Fitting a minibinder to a DUF1311 protein

A helical surface that mixes greasy side chains with charged ones poses a chemical problem: a binder must cover the hydrophobic parts without stranding polar groups away from water. This site, on a DUF1311 domain-containing protein from Acinetobacter Taxon 24, is such a surface. All structures and outcomes here come from computation, not laboratory measurement.

The target: MKRTIQFSILCCLGLAVNSWAMGYSKDYEPCMKSAQSQIKEISACQKHESKVQNKRVKQNYKKKLSNTPSSEKQLVKQIQQDWLKQRDQVCGFEKNKFEQKNTTYTGCFLQLTMARADMLEYGLK

The starting minibinder, 63 residues long: MSQKEKFEKFFKQQLEMLVLEGYLTKEEAQEELDEFRRELSKNDNPADAYAAMMVKLLRKIKQ

Modelled complex:
Amino acid sequence: MKRTIQFSILCCLGLAVNSWAMGYSKDYEPCMKSAQSQIKEISACQKHESKVQNKRVKQNYKKKLSNTPSSEKQLVKQIQQDWLKQRDQVCGFEKNKFEQKNTTYTGCFLQLTMARADMLEYGLK
Amino acid sequence: MSQKEKFEKFFKQQLEMLVLEGYLTKEEAQEELDEFRRELSKNDNPADAYAAMMVKLLRKIKQ
Repeated sequence: MKRTIQFSILCCLGLAVNSWAMGYSKDYEPCMKSAQSQIKEISACQKHESKVQNKRVKQNYKKKLSNTPSSEKQLVKQIQQDWLKQRDQVCGFEKNKFEQKNTTYTGCFLQLTMARADMLEYGLK
Repeated sequence: MSQKEKFEKFFKQQLEMLVLEGYLTKEEAQEELDEFRRELSKNDNPADAYAAMMVKLLRKIKQ
């Protein structure tokens, strides 16, 4: 009985797939599929998606500031500046590393940036 | 400081900000930190552990 419900999960997974894609742009999965196991192509996908997620961070931060009372804006700015510095320090950010198609760096940068964008998006409520 | 220690400190700081912003209680933040420490002990890639744990946390909060 419950296995029959699980075989119908494709409709439920369709809804859950929307949850799974919530962070990444629609271009990310096709890019990664095309890259297969090629490290330079994976890094290029991660670099491209990092630019998208960085824009999301900036947009969501701007909306958060606009919704923040004037007396609290400086704290919100300090938290964001600290996050930018910590991301770069943790990932070892240098602009040339971002261009070198290195998945250690581009993967770190993408994952931290997407998580921050999601956190800021949720906090807009 | 090791890379795992850097990510643990970073994750803890982000949880503290979530408490200040009202999305977590201190008790919930401590539970998430303990879970992250367990994930770090199992995972050789701290950035992957951080991202996975943050996505999981955001899904809980959005519900």

The binder meets the target mainly through its first and third helices. Each candidate is compared with the reference, the best design so far. Changes are always in the binder.

What do Q3N, Y23F and R59E do? Q3, in the first helix, has no lasting partner, loop residue Y23 lies against target Y122 and G123, and R59, in the third helix, grazes target S19 and W20.

Prediction: The effect is positive, and this becomes the reference. N3 reaches target F93, F23 adds target M119, and E59 brushes target M22, though some contacts lapse, including binder E21's salt bridge to target K64. Phenylalanine may suit the greasy methionine, but no change is isolated.

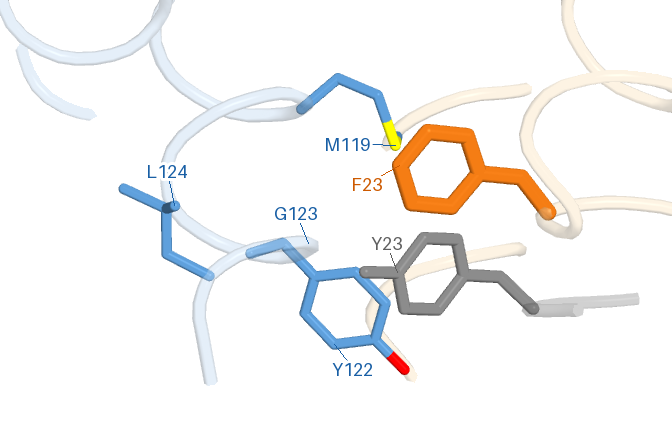
Y23F beside target M119, Y122, G123 and L124, with the old side chain gray, the new one orange and target residues blue. In every panel, a dashed line is a polar contact in that particular model; the discussion ignores those that don't recur across predictions.

How about F10N, E21W and E59F? In the first helix, F10 covers target V90 and has a backbone hydrogen bond with Q86, while E21 rests on target I79 and pairs with R116. E59 skims target M22.

Prediction: The candidate comes out far behind, with no reliable pose. Losing the charge pair or the cover over V90 could be responsible.

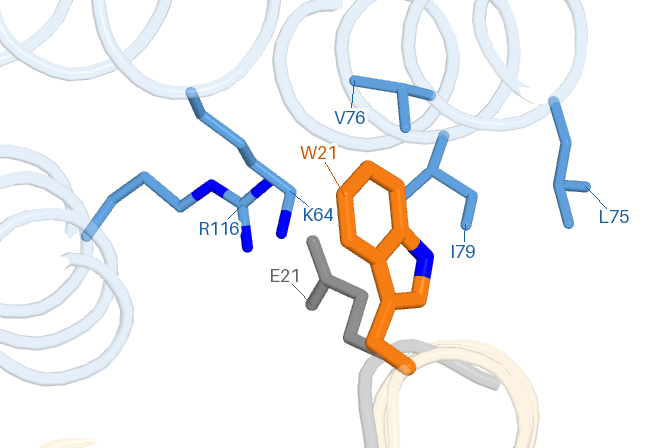
E21W overlaid on the reference pose, near target K64, I79 and R116.

What happens with E21K and K62H? Each alters a salt bridge: E21's with target R116, and K62's with target D118. K62, in the third helix, also leans on target Y122.

Prediction: The pair is very harmful, leaving the binder's placement uncertain. Lysine would face a like charge, and a mostly neutral histidine is probably a weak partner for D118.

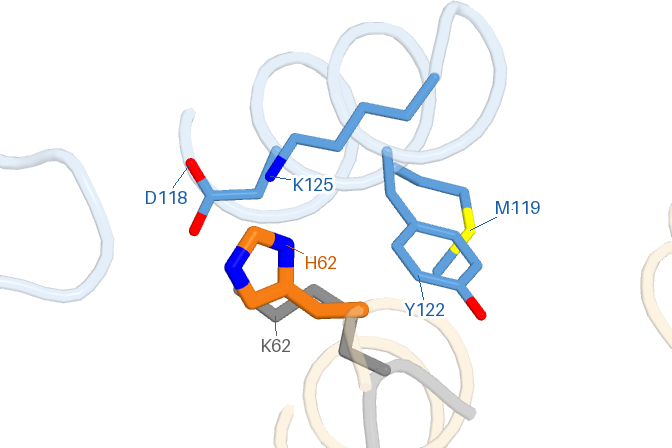
K62H overlaid on the reference pose, near target D118, M119 and Y122.

What if side chains shrink, with L20A, E21D and I61V? L20 grazes target I79, E21 pairs with target R116, and I61, in the third helix, sits against target M119 and Y122.

Prediction: This is a much poorer binder, without a dependable pose. Aspartate keeps the charge but may lack the reach, and valine offers less hydrophobic surface.

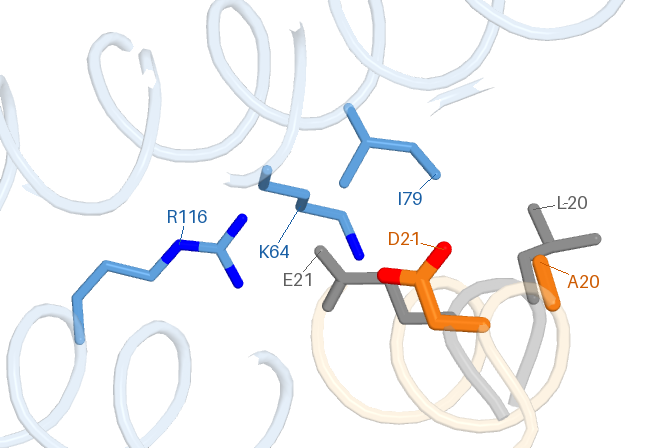
E21D and L20A overlaid on the reference pose, near target K64, I79 and R116.

How do Y50F and I61N fare? Y50, in the third helix, hydrogen-bonds to target Q86 and covers V90 and L112, while I61 meets target M119 and Y122.

Prediction: The effect is strongly negative, and no trustworthy pose emerges. Either the missing hydroxyl or a polar amide beside M119 might explain it.

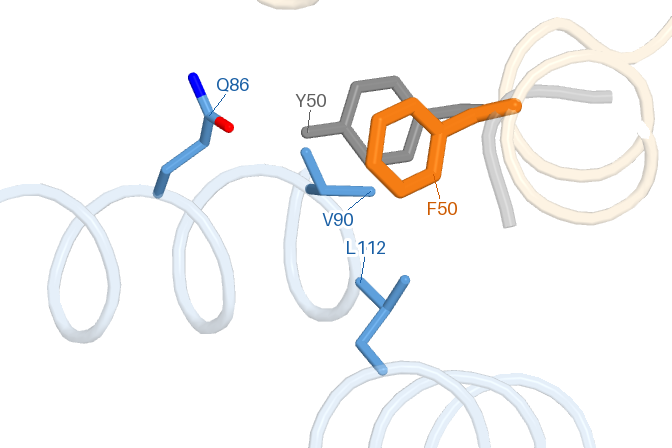
Y50F overlaid on the reference pose, near target Q86, V90 and L112.

And Y50H alone, at that same junction of target Q86, V90 and L112?

Prediction: The change diminishes binding. The pose shifts, and H50 keeps only target L112. Binder F10 and L18 gain contacts, but binder Q13 loses its hydrogen bond to target Q86. Histidine seems too short to span the site as tyrosine does.

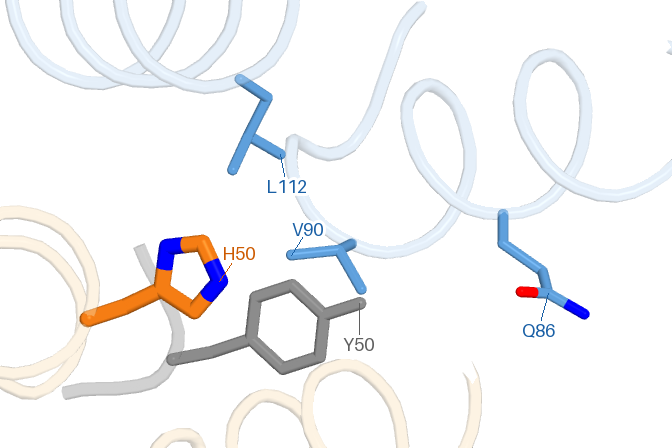
Y50H with target Q86, V90 and L112.

What comes of Q14M, F23I and L58Y? Q14, in the first helix, skims target W83 and Q86. F23 covers target M119, Y122 and G123, and L58, in the third helix, meets target A115, D118 and M119.

Prediction: The candidate falls behind. M14 stays peripheral, I23 only grazes target M119, and Y58 trades target A115 for M22. Binder K62 also loses its salt bridge. Thinner packing in the loop is one plausible cause.

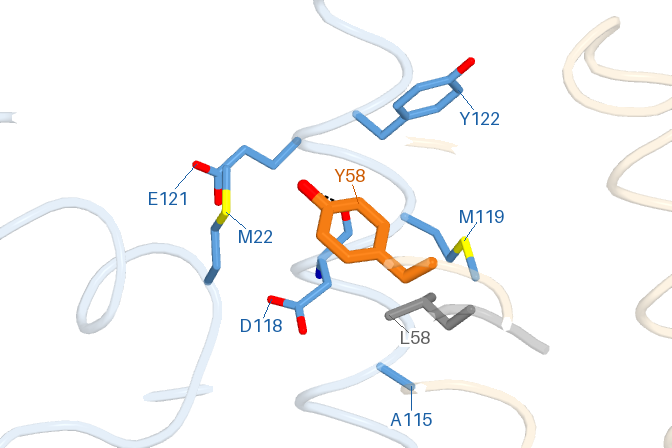
L58Y among target M22, A115, D118, M119 and Y122.

What about Q14E, F23L and L58M, replacing the same light contact near target Q86 and the same packing around M119?

Prediction: These are harmful too, and the pose is uncertain. Leucine may be a poor substitute for a flat ring, though the other changes could contribute.

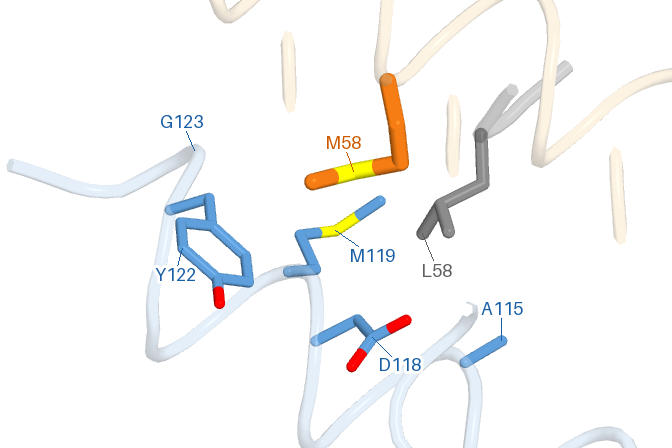
L58M near target A115, D118, M119 and Y122.

What do F10L and M17N bring to the first helix? F10 covers target V90, and M17 lies against target I79 and D82.

Prediction: They greatly boost binding and are carried forward. L10 meets target Q89, while N17 keeps I79 and hydrogen-bonds to D82. Binder E21 regains target K64, and binder L18 and A51 recover their packing. An amide plausibly suits the aspartate better than methionine does, but the credit belongs to the pair.

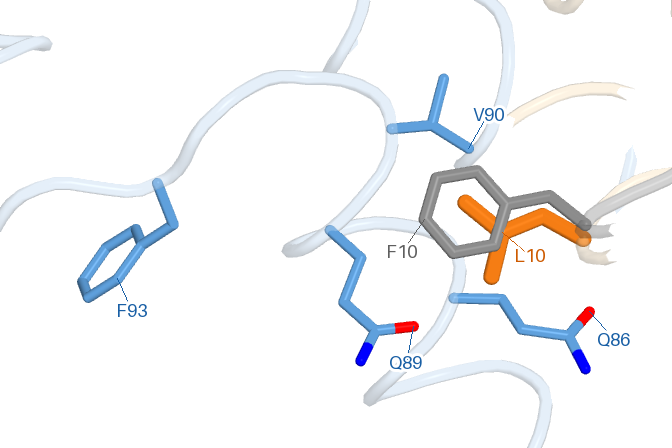
F10L near target Q86, Q89, V90 and F93.

How does the new reference take F23L and Y50L? F23 covers target M119, Y122 and G123, and Y50 covers target V90 and L112.

Prediction: The candidate is a far poorer binder, with no convincing placement. Hydrophobicity alone may not replace the shape of these rings.

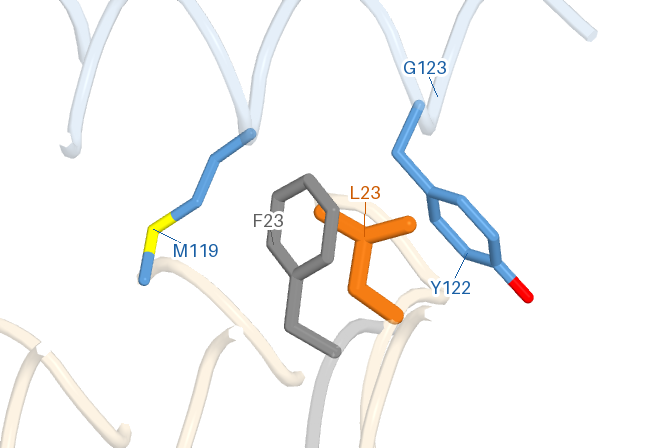
F23L near target M119, Y122 and G123.

What does L58A do, where leucine touches target M22, A115, D118 and M119?

Prediction: It is helpful, and the reference now includes it. A58 keeps target A115 and M119 as the pose shifts. Binder F23 gains target L120 and L124, and binder V55 gains M114. In exchange, F23 and I61 leave target Y122, and K62 loses its salt bridge. The small side chain probably lets the helix settle into a better fit.

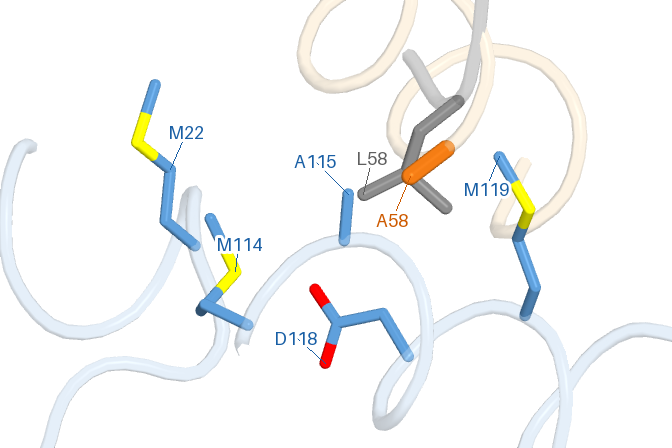
L58A among target M22, M114, A115, D118 and M119.

What about N17Q, lengthening the amide that touches target I79 and hydrogen-bonds to D82?

Prediction: It is harmless but no improvement, so N17 stays. Q17 gives up I79 and hydrogen-bonds to target D82 and Q86, while binder Y50 loses its bond to Q86. The gains and losses may cancel.

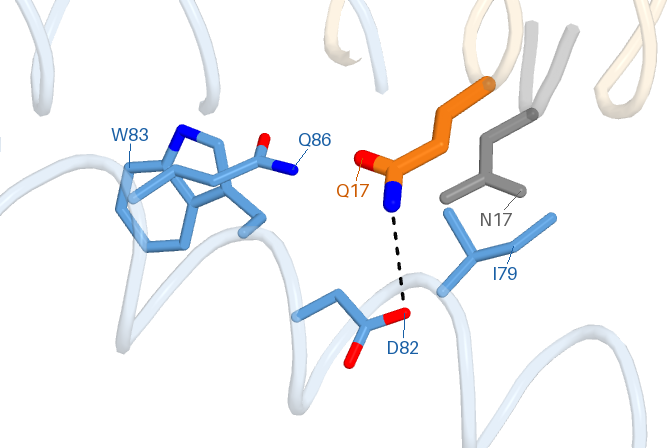
N17Q with target I79, D82, W83 and Q86.

What follows from Q14T, N17R and Y50E? Q14 brushes target W83, Q86 and R116, N17 bonds to target D82, and Y50 spans target Q86, V90 and L112.

Prediction: The effect is strongly negative, and the binder adopts a different pose. T14 grazes target A115, R17 pairs with D118, and E50 with K125. These salt bridges apparently cannot replace the original fit, where glutamate would face hydrophobic side chains.

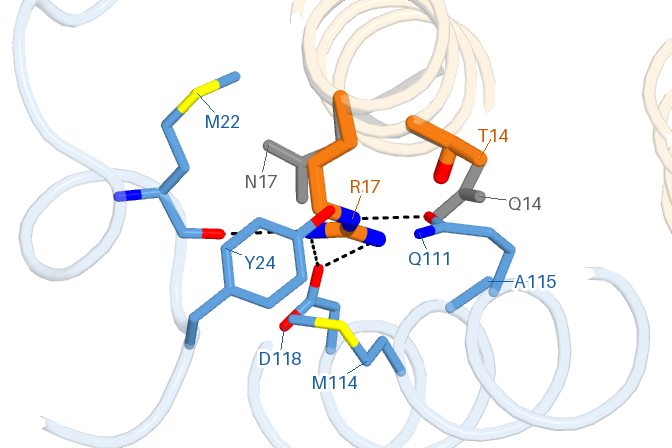
N17R and Q14T near target M22, Y24, Q111, M114, A115 and D118, with the old binder overlaid on the new pose.

How do A58F and K62L compare? A58 sits against target A115 and M119, and K62 against target Y122.

Prediction: They come out far behind. F58 keeps the same partners and L62 adds target D118 and M119, but the pose shifts. Binder F23 loses target L120 and L124, and binder E21 loses K64. Bulk at 58 may undo the fit that alanine allows, although K62L could share the blame.

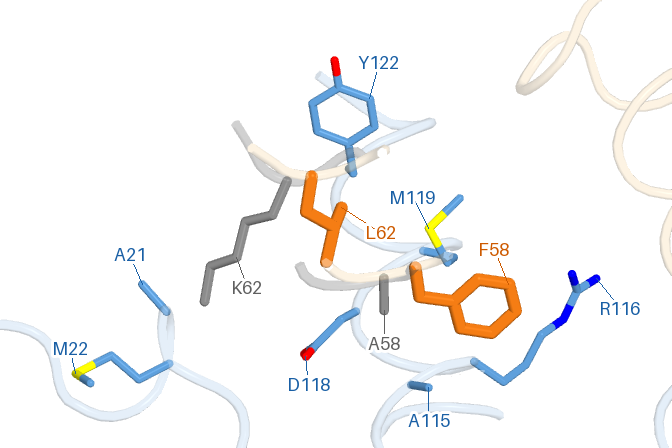
K62L and A58F near target M22, A115, D118, M119 and Y122.

What of F7G, N17Y and Y50M? F7, in the first helix, and Y50 both cover target V90. Y50 also meets target Q86 and L112, and N17 meets I79 and D82.

Prediction: Binding is greatly diminished. Y17 preserves the bond to target D82, but G7 merely skims F93, M50 keeps only V90, and binder E21 loses target K64. Removing both rings likely weakens the hydrophobic patch, even though binder L10 now reaches V90.

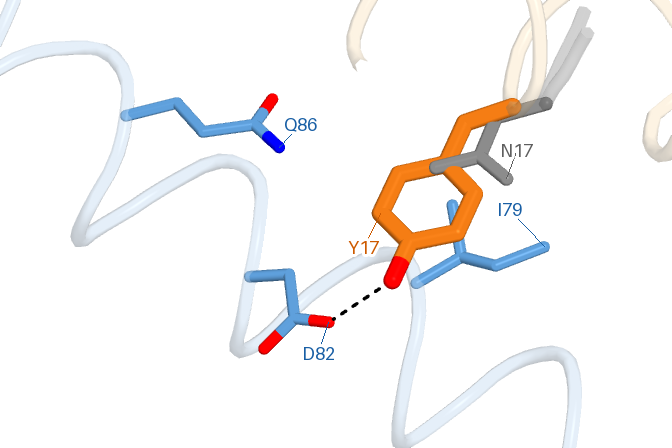
N17Y with target I79, D82 and Q86.

What do E21Y and A47G do? E21 pairs with target K64 and R116 beside I79, and A47, in the third helix, touches target V90.

Prediction: The pair is very harmful, and no clear pose remains. Tyrosine cannot form those salt bridges, and glycine may loosen the helix.

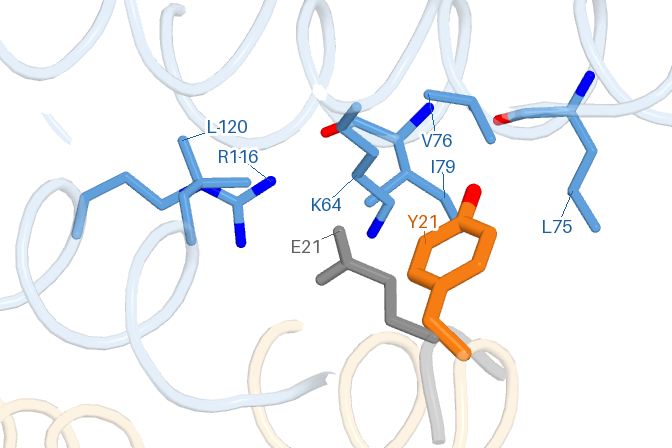
E21Y overlaid on the reference pose, near target K64, I79, R116 and L120.

The best design carries Q3N, F10L, M17N, Y23F, L58A and R59E. It is a far better predicted binder than the start, with a confidently modelled interface.

Its sequence: MSNKEKFEKLFKQQLENLVLEGFLTKEEAQEELDEFRRELSKNDNPADAYAAMMVKLAEKIKQ

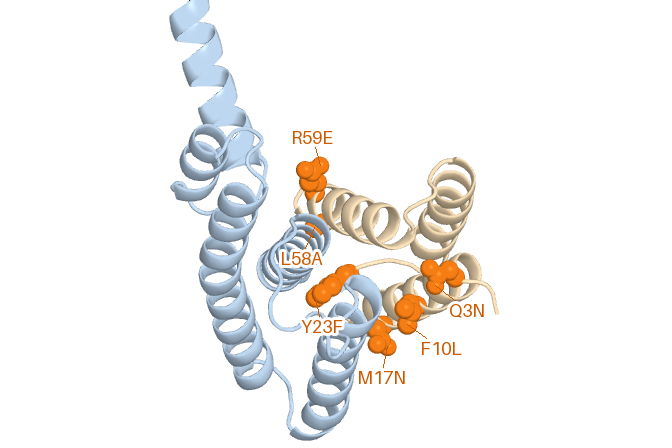
The final complex, with the target pale blue, the binder pale orange and side chains that differ from the start as orange spheres.

The predictions favor hydrophobic cover over two parts of this target. Around target V90 and L112, that means binder F7, A47, A51, M54 and Y50, whose hydroxyl can also reach target Q86. Around target M119, it means binder L18, F23, L57 and I61, with a small alanine at 58 facing target A115. For polar partners, they favor an amide at binder position 17 for target D82, adopted together with leucine at 10, and glutamate at 21 for target K64 and R116.

The predictions argue against replacing Y50, adding bulk at 58, swapping F23 for an aliphatic residue, shrinking I61, or altering the charge or reach of E21. Of these warnings, those at 50 and 58 have support from single changes, while the others rest on changes made in combination.